The target was an acyl carrier protein from Micromonospora: MPEHPTHPLLTVANFVEVFETCYRSVTRIDRSVAPTDRLQDLRIDSLHLMEILVALEEHYRIRLVDNEEVARVESVSELHHLVAQQLDERAEAA

The starting binder was a nanobody, numbered here sequentially along its chain: QVQLVETGGGLVQPGGSLRLSCTASGFKSPIYFWTWYRQAPGKQRELVAVINVAKDEANYTDSVRGRFTISRDNTKNMVYLQMNSLKPEDTAVYYCNVNLTRSWGQGTQVTVSS

The site combined a largely nonpolar helical patch of the target, including M50, L53 and V54, with a stretch running from R63 to R72. The nanobody's CDR1 and CDR3 met this patch and the neighboring V65, while CDR2 reached target D45, S46, A71 and R72. All structures were modeled, and every verdict on binding was a prediction drawn from them rather than a measurement.

The first variant combined N59→L and L100→R. In the binder, N59 of CDR2 had rested against target D45, while L100 of CDR3 had covered target M50, L53, V54 and V65. What the pair produced was far weaker predicted binding. L59 added contact with target S46, but R100 no longer reached M50 or L53. Either reduced cover of the patch or a nonpolar group beside D45 could have been responsible, and the starting sequence remained the working design.

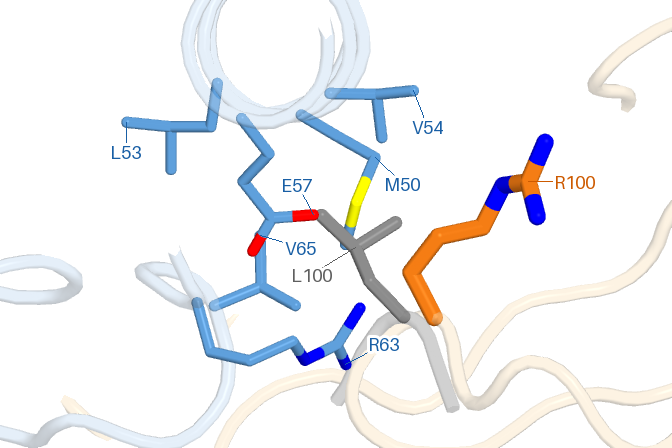
L100→R is shown with target M50, L53, V54 and V65 (old side chain gray, new one orange, target residues blue). Each close-up shows one of several predicted models, with close polar atoms joined by dashes; the text counts only contacts that most of the models share.

Next came S29→K and A58→I. S29 in CDR1 had only grazed target D66, and A58 in CDR2 had no lasting contact. Placed in the working design, these replacements shifted predicted binding favorably, and both were kept. K29 lay against D66 and hydrogen-bonded to its backbone, whereas I58 stayed out of contact. A long, positive side chain beside an acidic residue was the likelier explanation, though it was not tested alone.

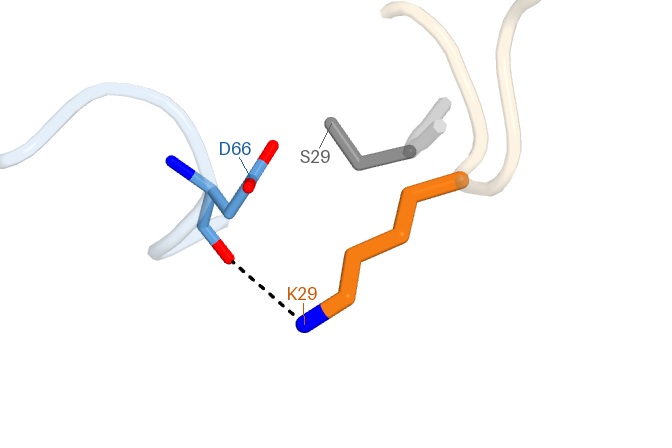
S29→K is shown beside target D66.

F33→M and E57→R altered a CDR1 ring that touched target M50 and A71 and a CDR2 carboxylate hydrogen-bonded to target S46. The prediction was that they would render the binder far less potent. No reliable pose emerged, so the loss of the ring could not be weighed against the charge reversal.

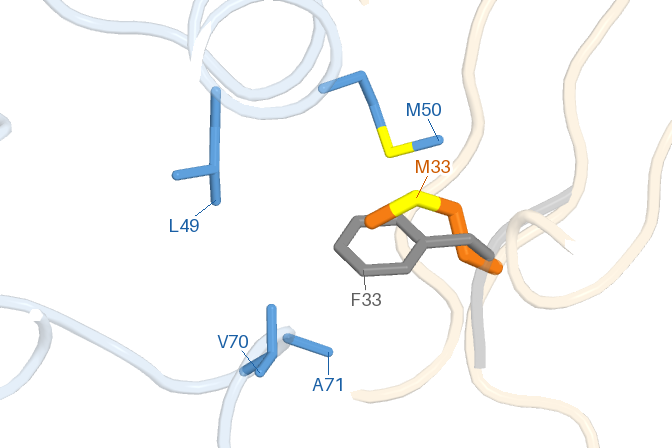
F33→M is overlaid on the earlier pose, near target L49, M50 and A71.

V50→D and N59→Y both fell in CDR2, where V50 had touched target S46 and L47, and N59 had met D45 and the S46 backbone. The computed verdict was that the change mattered little, and it was not adopted. The pose shifted: D50 hydrogen-bonded to S46, Y59 had no lasting contact, and binder F33 left target M50 and A71 for S46. New contacts apparently offset those surrendered.

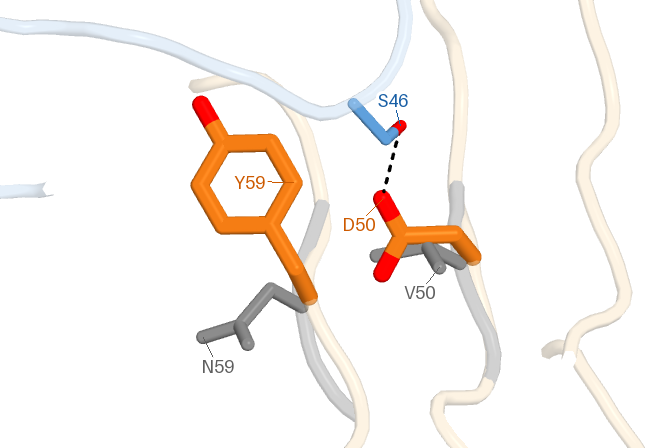
V50→D and N59→Y are shown near target S46, with the old binder overlaid on the new pose.

Y32→M and F33→W changed adjacent CDR1 residues. Y32 had lain along target N67, E68 and A71, with hydrogen bonds to the V65 and N67 backbone, and F33 had touched M50 and A71. With both made, the binder was expected to bind better, and this became the working design. M32 retained only E68 and A71, but W33 spanned target S46, L49, M50, V65 and A71 and hydrogen-bonded to the V65 backbone. Binder K29 also formed a salt bridge with D66. Tryptophan offers a broader ring than phenylalanine and a hydrogen-bond donor, which plausibly drove the gain.

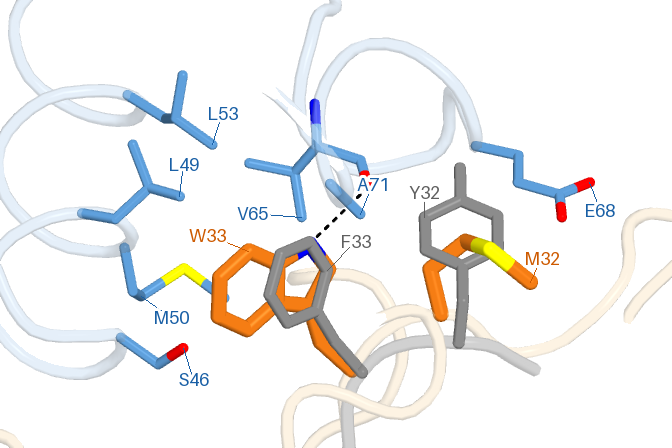
F33→W and Y32→M are shown among target L49, M50, V65, E68 and A71.

M32→Y and L100→R followed. Binder M32 had touched target E68 and A71, while L100 had touched M50 and V54 and bonded to the R63 backbone. Were the binder to take on both, the model indicated, binding would improve, and both were carried forward. Y32 lay along target D66, N67 and E68. R100 lost the backbone bond but kept M50 and V54, presumably through its nonpolar stem. The restored tyrosine may have supplied the gain, but arginine was evidently acceptable here despite its part in the first variant.

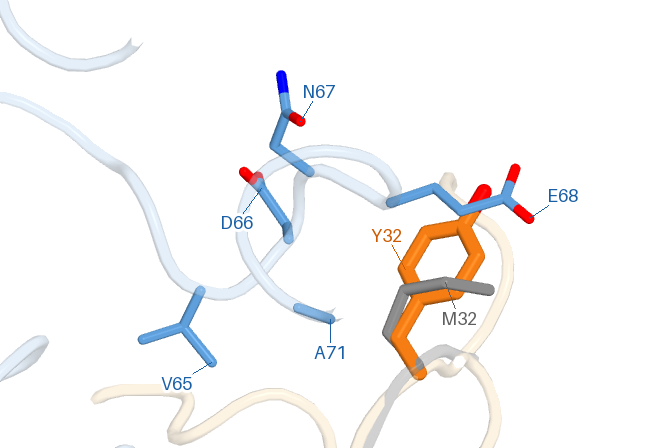
M32→Y is shown beside target D66, N67 and E68.

V50→A and K55→F were then paired in CDR2. V50 had touched target S46 and L47, and K55 had lain against A71 and R72 while bonding to the V73 backbone. These replacements produced much weaker predicted binding, with no dependable pose. Alanine offers less surface and phenylalanine lacks lysine's hydrogen-bonding tip, so either might have mattered.

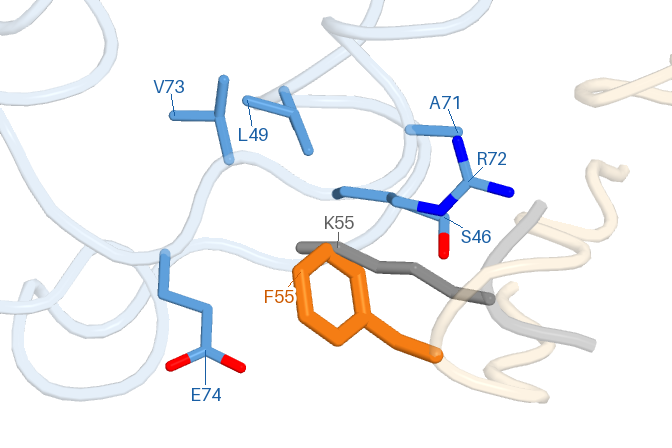
K55→F is shown near target A71, R72 and V73.

V50→N and N99→R replaced the same valine and a CDR3 asparagine that bonded to the target R63 backbone and touched D66. In the working design they shifted predicted binding sharply for the worse. N50 hydrogen-bonded to target S46, but binder N52, E57 and W33 each lost a hydrogen bond. R99 gave up its backbone bond and brought positive charge close to target R63, a likely source of repulsion.

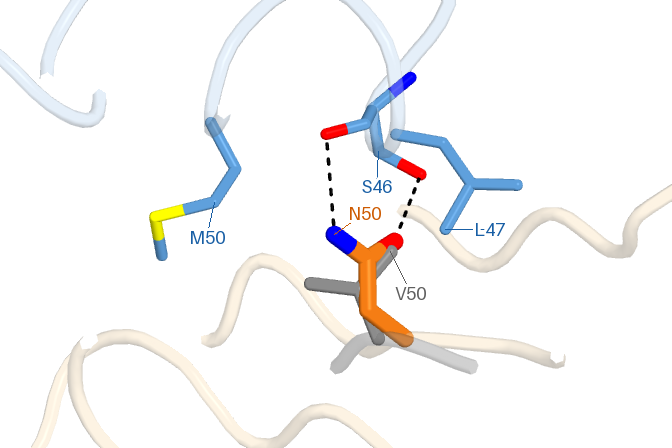
V50→N is shown with target S46, L47 and M50.

N52→L and A54→V made CDR2 more nonpolar. N52 had hydrogen-bonded to target S46 and the A71 backbone, and A54 had nestled against A71 and R72, bonding to the latter's backbone. The binder was predicted to remain about equally potent, and the working design stood. Both new residues touched the same partners without those bonds, suggesting that added packing roughly compensated.

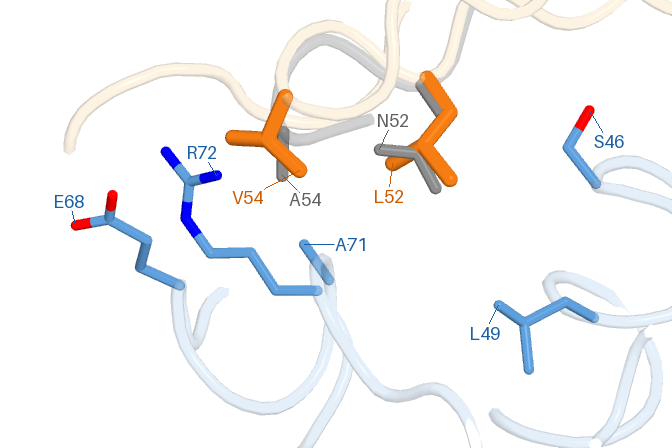
A54→V and N52→L are shown near target S46, A71 and R72.

Y32→R and N99→T removed the binder's ring along target D66 to E68 and its asparagine at the R63 backbone. The computed verdict was strongly detrimental. R32 sat near the like charge of target R72, and T99 kept only D66. Binder K29 also lost its salt bridge and W33 its backbone bond, so the damage seemed to spread through CDR1.

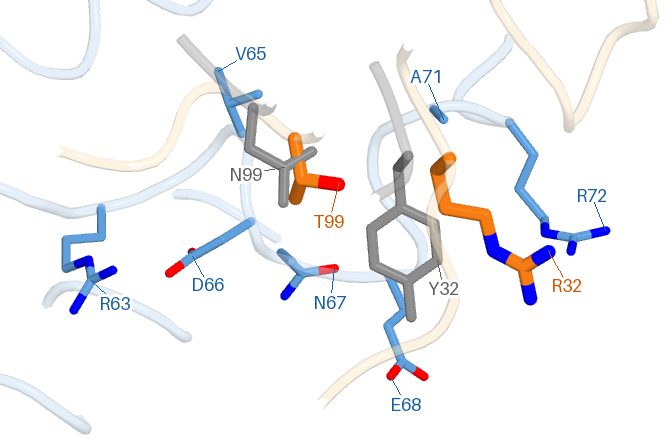
Y32→R and N99→T are shown with target R63, D66, E68 and R72.

Y32→K and W33→H exchanged both CDR1 rings, one lying along target D66 to E68 and the other across the nonpolar patch. With these in place, the binder was expected to bind far worse. No pose could be trusted, although histidine, being smaller and more polar, would probably cover the patch poorly.

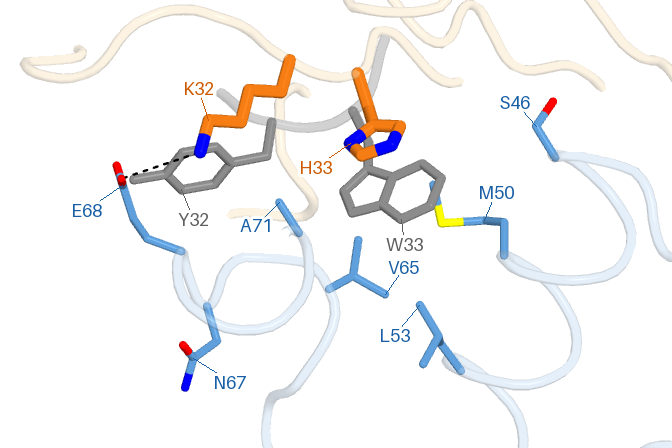
W33→H and Y32→K are shown near target M50, V65, E68 and A71.

A54→D and R100→D placed acids where the binder had touched target A71 and R72 from CDR2, and M50 and V54 from CDR3. Taking them on would, by prediction, bring a loss of binding. Binder D54 formed a salt bridge with target R72 but approached E68, while D100 left M50 and V54 for V65 and neared target E57. Repulsion and lost packing likely outweighed the new bridge.

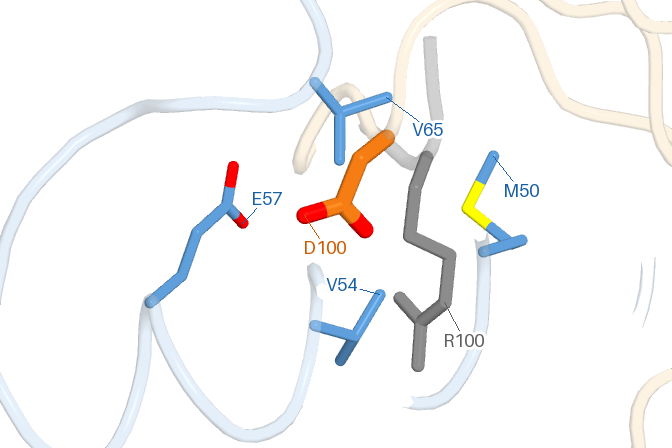
R100→D is shown with target M50, V54, E57 and V65.

W33→Y and N59→W replaced the binder's tryptophan on the patch and an asparagine now hydrogen-bonded to target D45. What they produced was far weaker modeled binding. Y33 kept target M50, L53, V65 and A71 but lost S46, L49 and the V65 backbone bond. W59 touched D45 and S46 without bonding, and binder V50, N52 and E57 each lost a contact with S46. The smaller ring and the disturbed CDR2 may both have contributed.

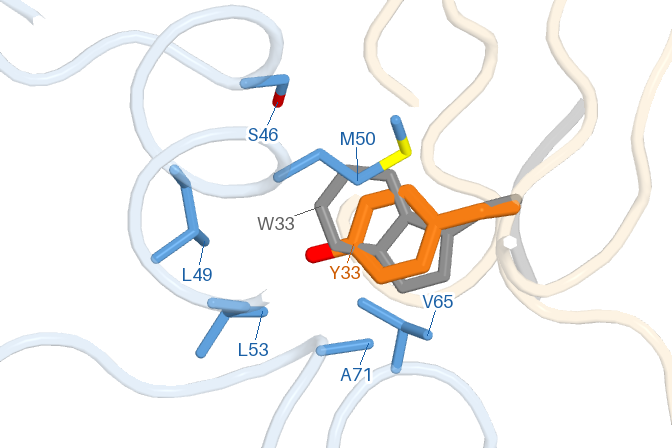
W33→Y is shown among target S46, L49, M50, L53, V65 and A71.

Y32→Q and R100→W altered the binder's contacts with target D66 to E68 and with M50 and V54. Introduced into the working design, they moved predicted binding steeply downward. With no credible pose, there were no contacts to explain the result.

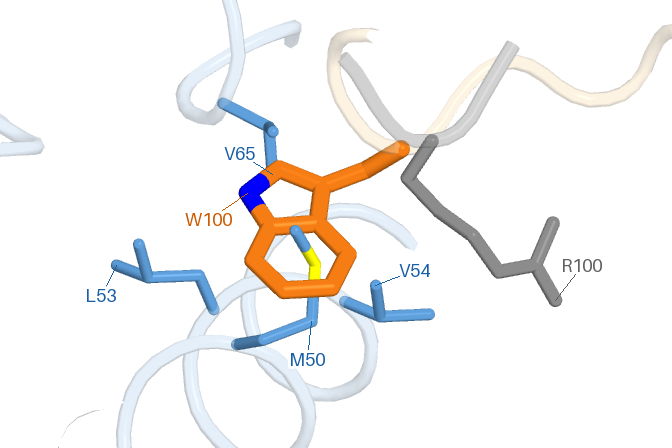
R100→W is overlaid on the earlier pose, near target M50, L53, V54 and V65.

Y32→T and N99→Y again involved the binder residues flanking target D66, the second also bonded to the R63 backbone. The model suggested a much less potent binder. T32 kept target N67 and E68, while Y99 moved onto M50 and V54 and hydrogen-bonded to target E57. Binder R100 lost M50, and K29 lost D66. The new ring seemed to compete for an occupied surface while leaving D66 unattended.

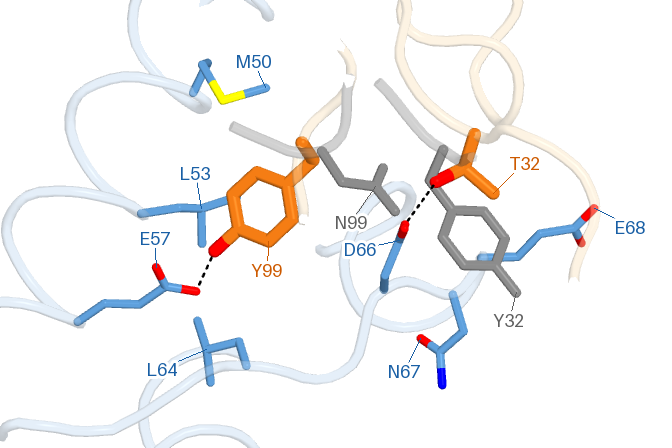
N99→Y and Y32→T are shown with target M50, E57, D66, N67 and E68.

N99→M and R102→K lay in CDR3, where N99 met target R63 and D66, and R102 sat near the like charge of R63. The predicted effect was detrimental. M99 preserved both contacts and K102 stood clear of the target, so those contacts did not explain the decline. Binder K29 no longer packed against D66, nor R100 against M50, hinting at an indirect effect.

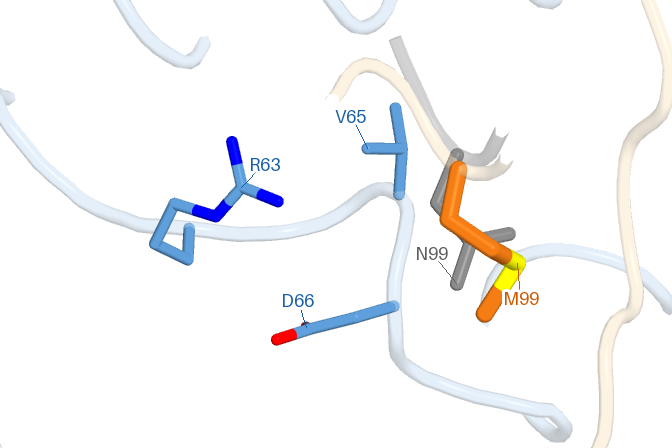
N99→M is shown beside target R63, V65 and D66.

K55→D and N59→F replaced CDR2 residues that hydrogen-bonded to the target V73 backbone and to D45. If both were made, the binder was predicted to bind far worse, and no convincing pose was found. Neither new side chain would normally donate a hydrogen bond, which offered one possible reason.

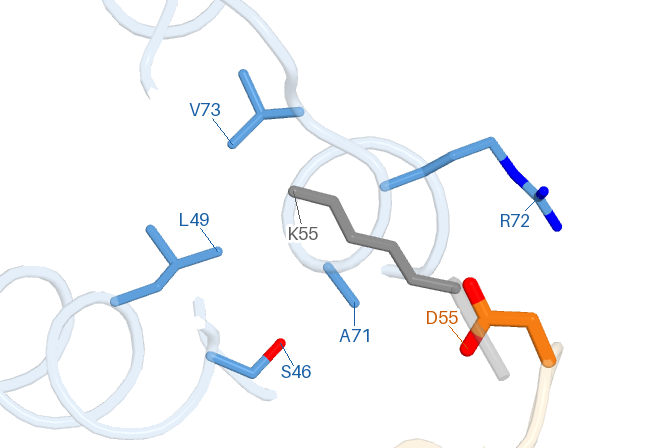
K55→D is overlaid on the earlier pose, near target A71, R72 and V73.

The best design carried S29→K, F33→W, A58→I and L100→R. It had a confidently modeled interface and was predicted to bind far better than the starting nanobody: QVQLVETGGGLVQPGGSLRLSCTASGFKKPIYWWTWYRQAPGKQRELVAVINVAKDEINYTDSVRGRFTISRDNTKNMVYLQMNSLKPEDTAVYYCNVNRTRSWGQGTQVTVSS

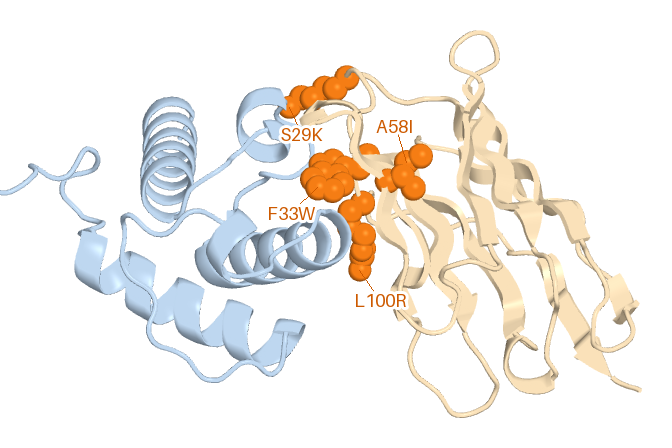
The final complex is shown with the target pale blue, the binder pale orange and side chains differing from the start as orange spheres.

Because replacements came in pairs, the lessons for single positions remained inferences. The predictions favored tryptophan at binder position 33, covering target L49, M50, L53, V65 and A71 while bonding to the V65 backbone. Around it they favored tyrosine at 32 along target D66 to E68, lysine at 29 opposite D66, asparagine at 99 and a long aliphatic stem at 100 against M50 and V54. In CDR2 they favored retaining V50 and the hydrogen-bonding K55, E57 and N59, whereas positions 52 and 54 tolerated a nonpolar pair. They argued against smaller residues at 33, charged or polar substitutes for the ring at 32, and charges placed near their like, whether positive beside target R63 and R72 or negative beside target E57 and E68.